The target is a DUF4314 domain-containing protein, possibly a single domain of it: MNKLLSCRYNMDTNRVEARFADGSAVAIDCVAIEDEYGSTPAQRAELDWLLCNRPLEYAQLVLGGEMEHYLSLGCDHGRLED

The starting binder is an antibody Fv: VH: EVQLVESGGGLVQPGGSLRLSCAASGFTFSKYYMNWVRQAPGKGLEWVSWIRFDGSDTYYADSVKGRFTISRDNAKNSLSLQMNSLRDEDTAVYYCAREKRPKSPVGMDVWGQGTTVTVSS VL: DIQMTQSPSSVSASVGDRVTITCRASQGISDYLAWYQQKPGKAPKFLIQAASILQSGVPSRFSGSGSGTDFTLTISSLQPEDFATYYCLQQNEWPLTFGGGTKVEIK

Co-folded model of the target and the binder:
């Protein structure tokens, strides 16, 4: 299996740039993900939290087809007092 | 030291246009969602619009959709509200408000003191 | 759109009284509800996130509860500085919608 090595969120293009073990790379269009899955304020904030803090997990969820399920479990990352 | 300061309010005739500005200081503006909220004289709060931290997406209340445009300039730490086709019911104090991040669901934790828009013949 | 109905619209109470304000959503909003305090001539102040989470600097006499459609804000012992209008805000879906407000009058 081609292993995802690293990701970063490019705020200028609104894309997650992912690199794989075999040297290949992809760019995930975050607008398309937001249009499909980010229809509520909580879902949008969770997507944005992942983009800013866990871009690798974001990429894994998108590429694994698991983003809808992930968001259905809850949008919890902003609930605790900072 | 965290501050939001609105400006650009005034008296305008129905059908006119006005552009509100909100100057942000004391925090990294480009990391925050921003909102406009208004309050008609003697009335409650009404949410008007929201904009993503990079300006890439927006939402509007039905009452202003198609007439108002929210925008931001992160290089200048400024938020704007372009208001067209103004109506009597748009008369209000307009607040800009910073949405707390990364928390979700979020509250608006810092507000400006407001700028007054009066739409009158 | 989700309608938020606040009750009562106003209440007169004495210093030291327990005050309870309710907010009802026209459909389920989970706990995506915030509470704000507004004093005359001032911008609103953020009190409570996610129905029950007090913001930093908010006195412990304030508490919030609820989930789904029915929510409450309680002031356990009313103080003179609590004279204000209180608003709930749902953030379950756009457009965001405020309740109509509850004015708390001292005495």
């Amino acid at each position: 299996m081609n292993k995802l090595l690293s990701c970063r969120y490019n705020m200028d293009t609104n894309r997650v740039e992912a690199r794989f073990a075999d040297g290949s790379a992809v760019a995930i269009d975050c607008v398309a993900i937001e249009d499909e899955y980010g229809s509520t304020p909580a879902q949008r904030a969770e997507l944005d939290w992942l983009l800013c803090n866990r871009p690798l997990e974001y990429a894994q969820l998108v590429l694994g087809g698991e983003m809808e399920h992930y968001l259905s479990l809850g949008c919890d990352h902003g609930r605790l007092e900072d | 030291e965290v501050q939001l300061v609105e400006s650009g309010g005034g008296l305008v005739q129905p059908g006119g246009s006005l552009r509100l500005s909100c100057a942000a200081s004391g925090f990294t503006f480009s990391k925050y969602y921003m909102n406009w909220v208004r309050q008609a004289p003697g009335k409650g709060l009404e949410w008007v619009s929201w904009i993503r931290f990079d300006g890439s997406d927006t939402y509007y209340a039905d009452s202003v959709k198609g007439r108002f445009t929210i925008s931001r300039d992160n290089a200048k730490n400024s938020l704007s509200l372009q208001m067209n086709s103004l109506r009597d019911e748009d008369t209000a104090v307009y607040y800009c408000a910073r949405e707390k991040r990364p928390k979700s669901p979020v509250g608006m934790d810092v507000w400006g003191q407001g700028t007054t828009v009066t739409v009158s013949s | 759109d989700i309608q938020m109905t606040q009750s009562p619209s106003s209440v007169s109470a004495s210093v030291g009284d327990r005050v309870t304000i309710t907010c009802r959503a026209s459909q389920g909003i989970s706990d995506y509800l915030a509470w704000y305090q507004q004093k005359p001539g001032k911008a609103p102040k953020f009190l409570i996130q996610a129905a029950s989470i007090l913001q930093s600097g908010v006195p412990s006499r304030f508490s919030g509860s609820g989930s789904g459609t029915d929510f409450t804000l309680t002031i356990s012992s009313l103080q003179p500085e609590d004279f204000a209008t209180y608003y709930c805000l749902q953030q379950n879906e756009w457009p965001l919608t405020f309740g109509g407000g509850t004015k708390v009058e001292i005495k």

Antibody residues are marked VH or VL, and numbering is sequential along each chain. The site centres on the target's helical residues Pro41, Ala42, Arg44, Ala45, Asp48 and Trp49, with Tyr9, Met11 and Glu34 nearby and a loop supplying Gly78 and Arg79. All structures and outcomes here are computed, not measured. Each round is compared with the baseline, the best design so far.

What does VL Gln55 to Asn do to binding, given that this CDR-L2 glutamine has no stable contact with the target? Predicted binding is essentially unaltered, and the baseline stays. Asparagine makes no lasting contact either, so shortening the side chain probably changes little at the interface.

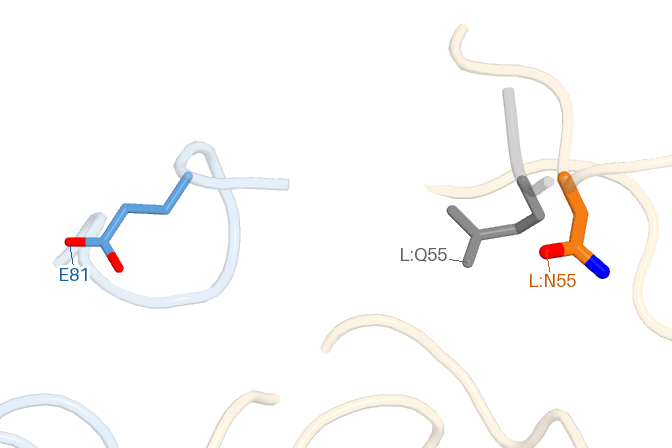
VL Gln55 to Asn, with the old side chain in gray, the new one in orange and target Glu81 in blue. Dashes in these pictures mark polar contacts in a single prediction; a bond that most other predictions lack is treated as absent in the text.

Gain, loss or no change from VL Leu96 to Ile, where the CDR-L3 leucine just grazes target Pro41? A predicted loss, so leucine stays. The variant cannot be placed reliably on the target, and so faint an original contact does not explain why.

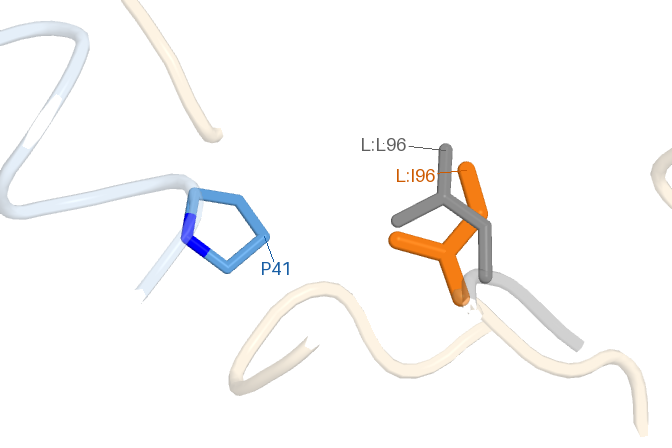
VL Leu96 to Ile, beside target Pro41.

In CDR-H3, VH Lys103 rests against target Gly78. Should we keep or toss VH Lys103 to Pro? Keep it: predicted binding improves, and this becomes the baseline. Proline lies against target Trp49. Its compact, nonpolar ring probably suits that aromatic surface, and it may also steady the loop.

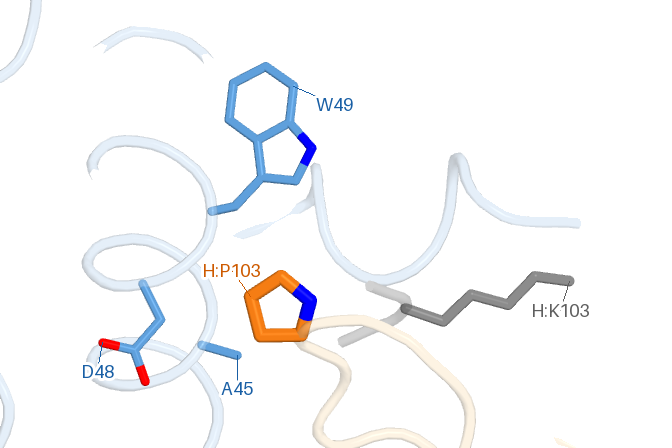
VH Lys103 to Pro, with the old binder laid onto the new pose, near target Ala45, Asp48 and Trp49.

VH Arg101 has no steady partner, while VL Trp94 spreads across target Ser39, Thr40, Pro41 and Arg44. Is combining VH Arg101 to Tyr with VL Trp94 to Leu a downgrade? Yes, a large predicted one, and neither mutation is kept. No dependable bound arrangement emerges. Losing the broad tryptophan ring is a plausible cause, but this round cannot separate the two mutations.

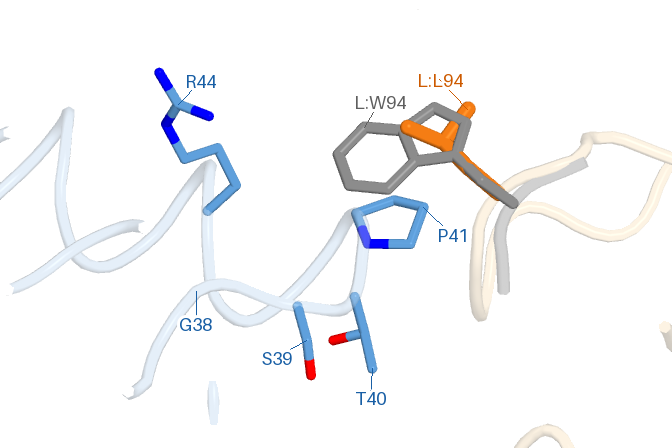
VL Trp94 to Leu, with the variant laid onto the earlier pose, near target Gly38, Ser39, Thr40, Pro41 and Arg44.

Does VH Asp57 to Ser impair binding, when this CDR-H2 aspartate leans on target Arg44 and forms a salt bridge with it? No, predicted binding is about the same, and the baseline stands. Serine hydrogen-bonds to Arg44, which may compensate for the missing charge pair. Packing of VH Tyr33 on target Asp48 and of VH Phe53 on target Met11 also lapses, at no evident net cost.

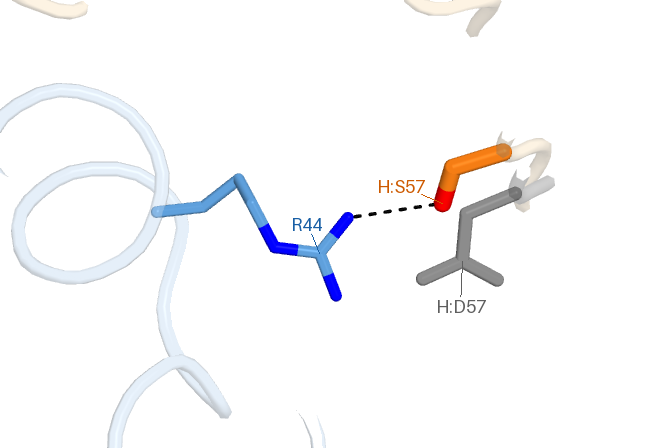
VH Asp57 to Ser, beside target Arg44.

VH Ser30 makes no regular contact, and VH Asp54 only brushes target Tyr9 and Met11. What follows from VH Ser30 to Asp together with VH Asp54 to Asn? Predicted binding is enhanced, and both join the baseline. VH Asp30 still has no stable partner, but VH Asn54 hydrogen-bonds to Tyr9 and the Met11 backbone, and packs against Met11. A neutral amide can donate as well as accept hydrogen bonds, and is easier to bury than a carboxylate. That makes it the likelier contributor, although neither mutation is tested alone.

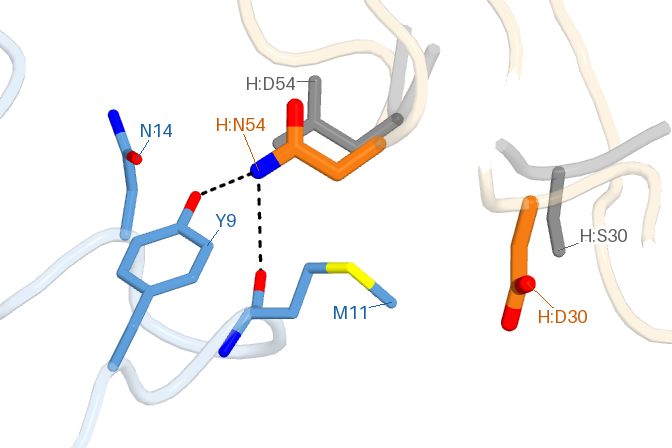
VH Asp54 to Asn and VH Ser30 to Asp, with target Tyr9, Met11 and Asn14.

VH Tyr33 packs against target Asp48 and hydrogen-bonds to it, while VH Arg101 now skims target Gly78, Arg79, Glu81 and Asp82. Gain, loss or no change from VH Tyr33 to His plus VH Arg101 to His? A large predicted loss, and the pair is dropped. The variant's placement is too uncertain to read contacts from. Histidine may be too short to reproduce the tyrosine's bond, but either mutation could be responsible.

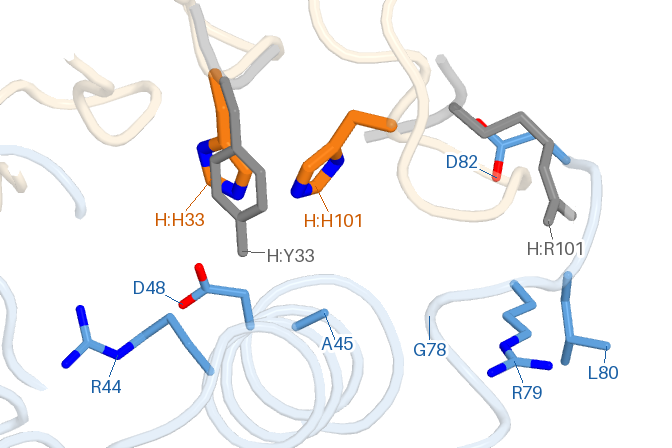
VH Tyr33 to His and VH Arg101 to His, with the variant laid onto the earlier pose, near target residues including Ala45, Asp48, Gly78 and Arg79.

Keep or toss VH Phe53 to Leu, where the ring sits against target Met11 and Asp48? Toss it: predicted binding worsens sharply. Leucine manages only a glancing contact with target Cys52. Being hydrophobic is apparently not enough here, and the reach and flat face of the ring probably matter.

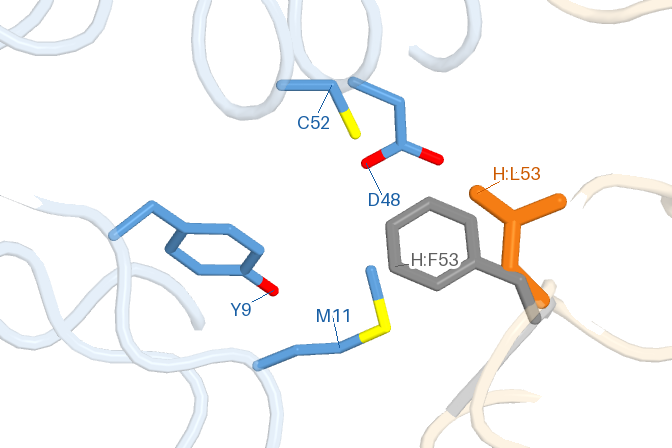
VH Phe53 to Leu, with target Tyr9, Met11, Asp48 and Cys52.

Should VH Pro102 to Tyr count as a downgrade, given that the proline now scarcely reaches target Asp82? Yes, the prediction is a downgrade, and proline stays. Tyrosine settles on target Gly78 and VH Arg101 gains contact with target Cys52, but VL Tyr32 loses its packing on target Arg79. These shifts suggest that the proline helps by shaping CDR-H3.

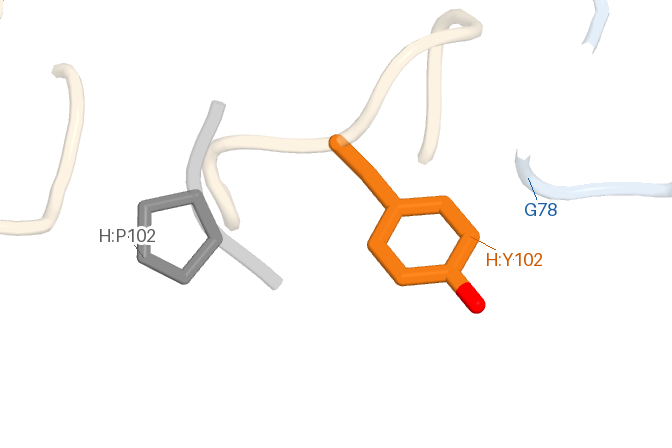
VH Pro102 to Tyr, with the old binder laid onto the new pose, beside target Gly78.

VH Arg52 hydrogen-bonds to target Tyr9 and Asn14 and forms salt bridges with target Glu34 and Asp48. Does VH Arg52 to Lys impair binding? Yes, predicted binding is impaired, so arginine remains. Lysine retains the salt bridges and the Asn14 bond and packs against Asp48, but loses the bond to Tyr9. New contacts from VH Asn54 and VH Ser56 to Asn14 do not make up the difference. Arginine's flat, branched tip seems to offer a bonding geometry that charge alone cannot supply.

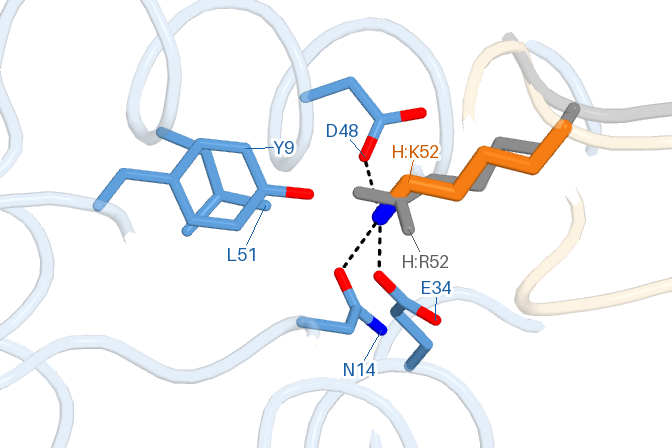
VH Arg52 to Lys, with target Tyr9, Asn14, Glu34, Asp48 and Leu51.

VL Asp31 forms a salt bridge with target Arg79, and VL Gln91 lightly touches target Pro41. What is the consequence of VL Asp31 to Ser with VL Gln91 to Met? Predicted binding is greatly reduced, and both are discarded. Serine finds no steady partner, methionine only grazes target Pro41 and Ala42, and VH Asn54 stops packing against target Met11. The missing salt bridge is a reasonable suspect, though the methionine may share the blame.

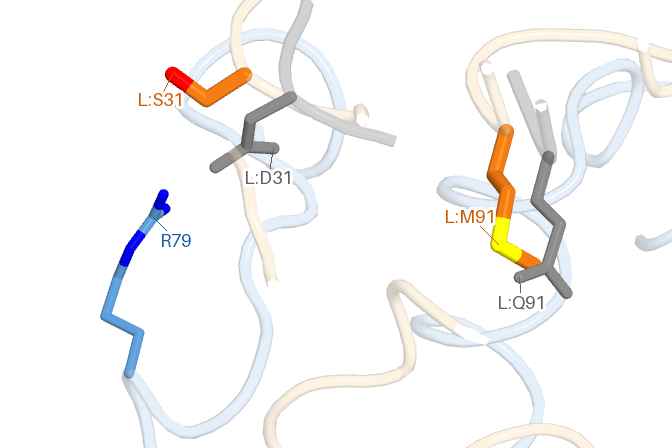
VL Asp31 to Ser and VL Gln91 to Met, with target Arg79.

Gain, loss or no change from VH Tyr59 to Arg, where the tyrosine makes only marginal contact with target Gly38 and Arg44? No real change is predicted, and the baseline holds. The new arginine brings a positive charge close to Arg44. Perhaps this peripheral position lets water screen the repulsion.

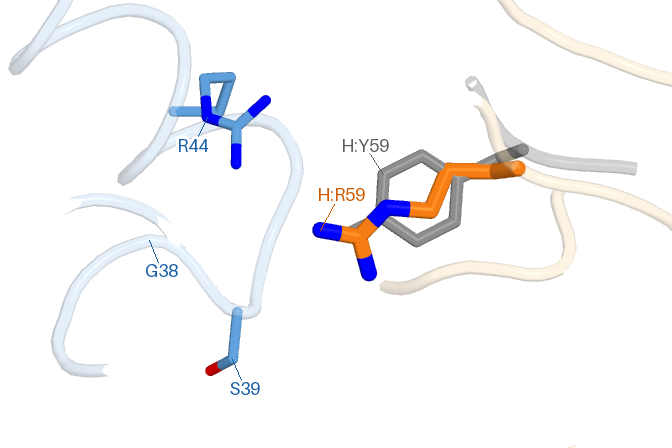
VH Tyr59 to Arg, with target Gly38, Ser39 and Arg44.

VL Trp94 still covers target Ser39, Thr40, Pro41 and Arg44. Do we keep or toss VL Trp94 to Leu on its own? Toss it: modelled binding is far worse. Again there is no trustworthy pose. This mutation is therefore damaging without VH Arg101 to Tyr, probably because leucine cannot span the surface that tryptophan's fused rings cover.

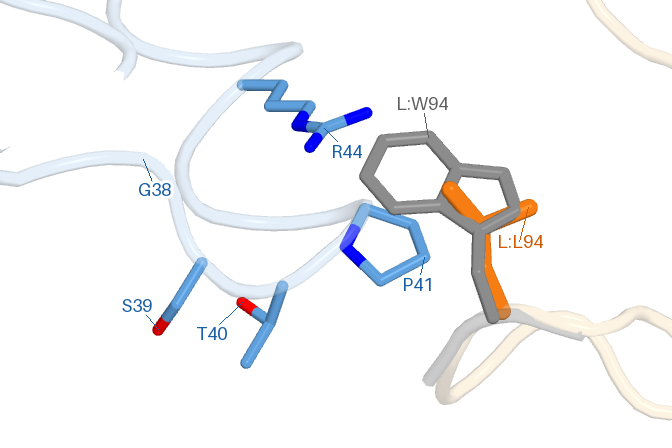
VL Trp94 to Leu, with target Gly38, Ser39, Thr40, Pro41 and Arg44.

Is VH Arg101 to Asn a downgrade, with the arginine hovering at the edge of target Gly78, Arg79, Glu81 and Asp82? No, it is a predicted upgrade, and it enters the baseline. Asparagine merely brushes Gly78, so its contacts do not explain the gain. A small, neutral side chain may fit more easily beside this loop. The earlier tyrosine and histidine came with other mutations, so they cannot test that idea.

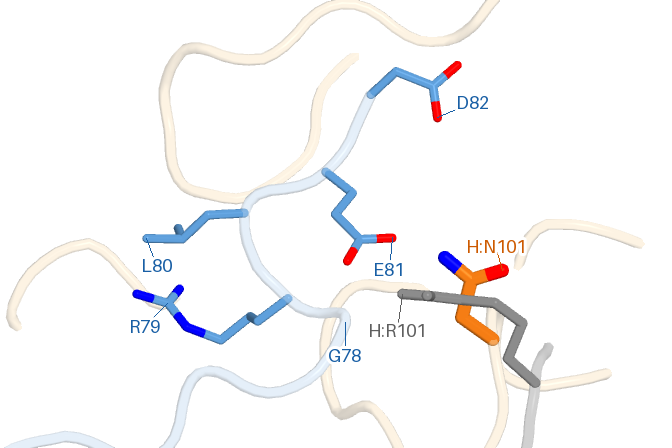
VH Arg101 to Asn, beside target Gly78 through Asp82.

Does VH Tyr33 to Ala impair binding, now that the tyrosine lies against target Ala45 and Asp48 and hydrogen-bonds to the latter? Yes, predicted binding is severely impaired, and tyrosine stays. Alanine holds no stable contact, and its neighbours rearrange. VH Arg52 loses its bond to target Tyr9 and packs against Asp48, VH Phe53 and VH Asn54 pick up Tyr9, and VH Asp57 no longer packs against target Arg44 or sits near target Glu34. The tyrosine probably both grips the helix and helps position CDR-H2.

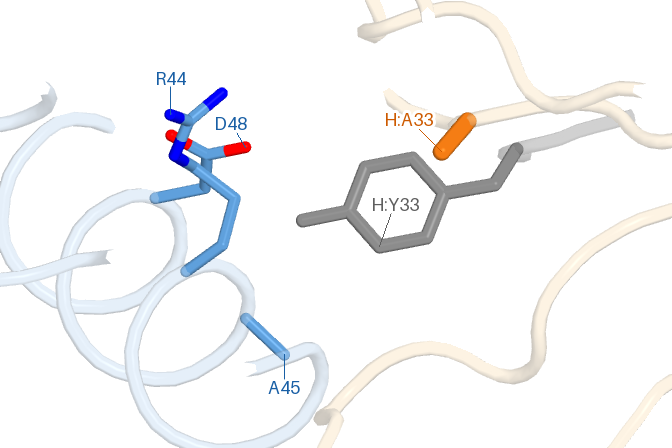
VH Tyr33 to Ala, with target Arg44, Ala45 and Asp48.

VH Arg52 now bonds to target Tyr9 and pairs with Asp48, close to the like charge of target Arg44. VH Ser104 skims target Ala45, His77, Gly78 and Arg79. What happens with VH Arg52 to Met plus VH Ser104 to Thr? Predicted binding falls steeply, and neither is kept. Methionine only rests on Asp48, while threonine packs against Gly78. Losing arginine's polar bonds would fit the lysine result, but the threonine's share is unknown.

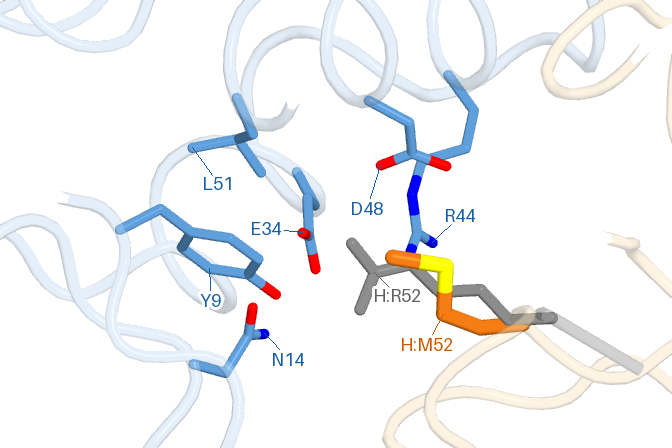
VH Arg52 to Met, with target Tyr9, Asn14, Glu34, Arg44, Asp48 and Leu51.

The best design overall carries VH Ser30 to Asp, VH Asp54 to Asn, VH Arg101 to Asn and VH Lys103 to Pro. It is predicted to bind far better than the start, with moderate confidence in the modelled interface.

Its sequence is: VH: EVQLVESGGGLVQPGGSLRLSCAASGFTFDKYYMNWVRQAPGKGLEWVSWIRFNGSDTYYADSVKGRFTISRDNAKNSLSLQMNSLRDEDTAVYYCAREKNPPSPVGMDVWGQGTTVTVSS VL: DIQMTQSPSSVSASVGDRVTITCRASQGISDYLAWYQQKPGKAPKFLIQAASILQSGVPSRFSGSGSGTDFTLTISSLQPEDFATYYCLQQNEWPLTFGGGTKVEIK

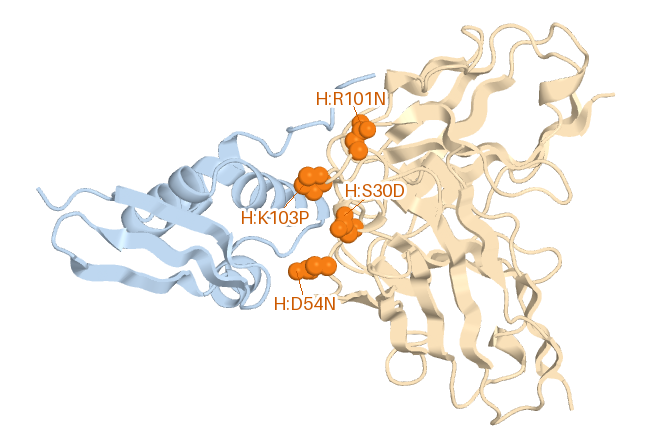
The whole final complex, with the target pale blue, the binder pale orange and the side chains that differ from the start as orange spheres.

So what does this target want from a binder? The predictions favor large aromatic side chains on and around its helical patch: VH Tyr33 on Ala45 and Asp48, VH Phe53 on Met11, Asp48 and Cys52, and VL Trp94 across Ser39, Thr40, Pro41 and Arg44. They favor arginine at VH position 52 to engage target Tyr9 and Asp48, and probably a neutral amide at VH position 54 beside target Met11. In CDR-H3, they prefer VH Asn101, VH Pro102 and VH Pro103, the last lying against target Ala45, Asp48 and Trp49. Target Arg79 is met by packing from VL Tyr32 and VH Val106 and by the negative charge of VL Asp31, which is probably worth preserving.

VL position 55 and VH positions 57 and 59 tolerate the substitutions tried. What the predictions discourage is shrinking the central aromatics, putting tyrosine in place of VH Pro102, or assuming that a conservative swap, such as VH Arg52 to Lys or VL Leu96 to Ile, is harmless.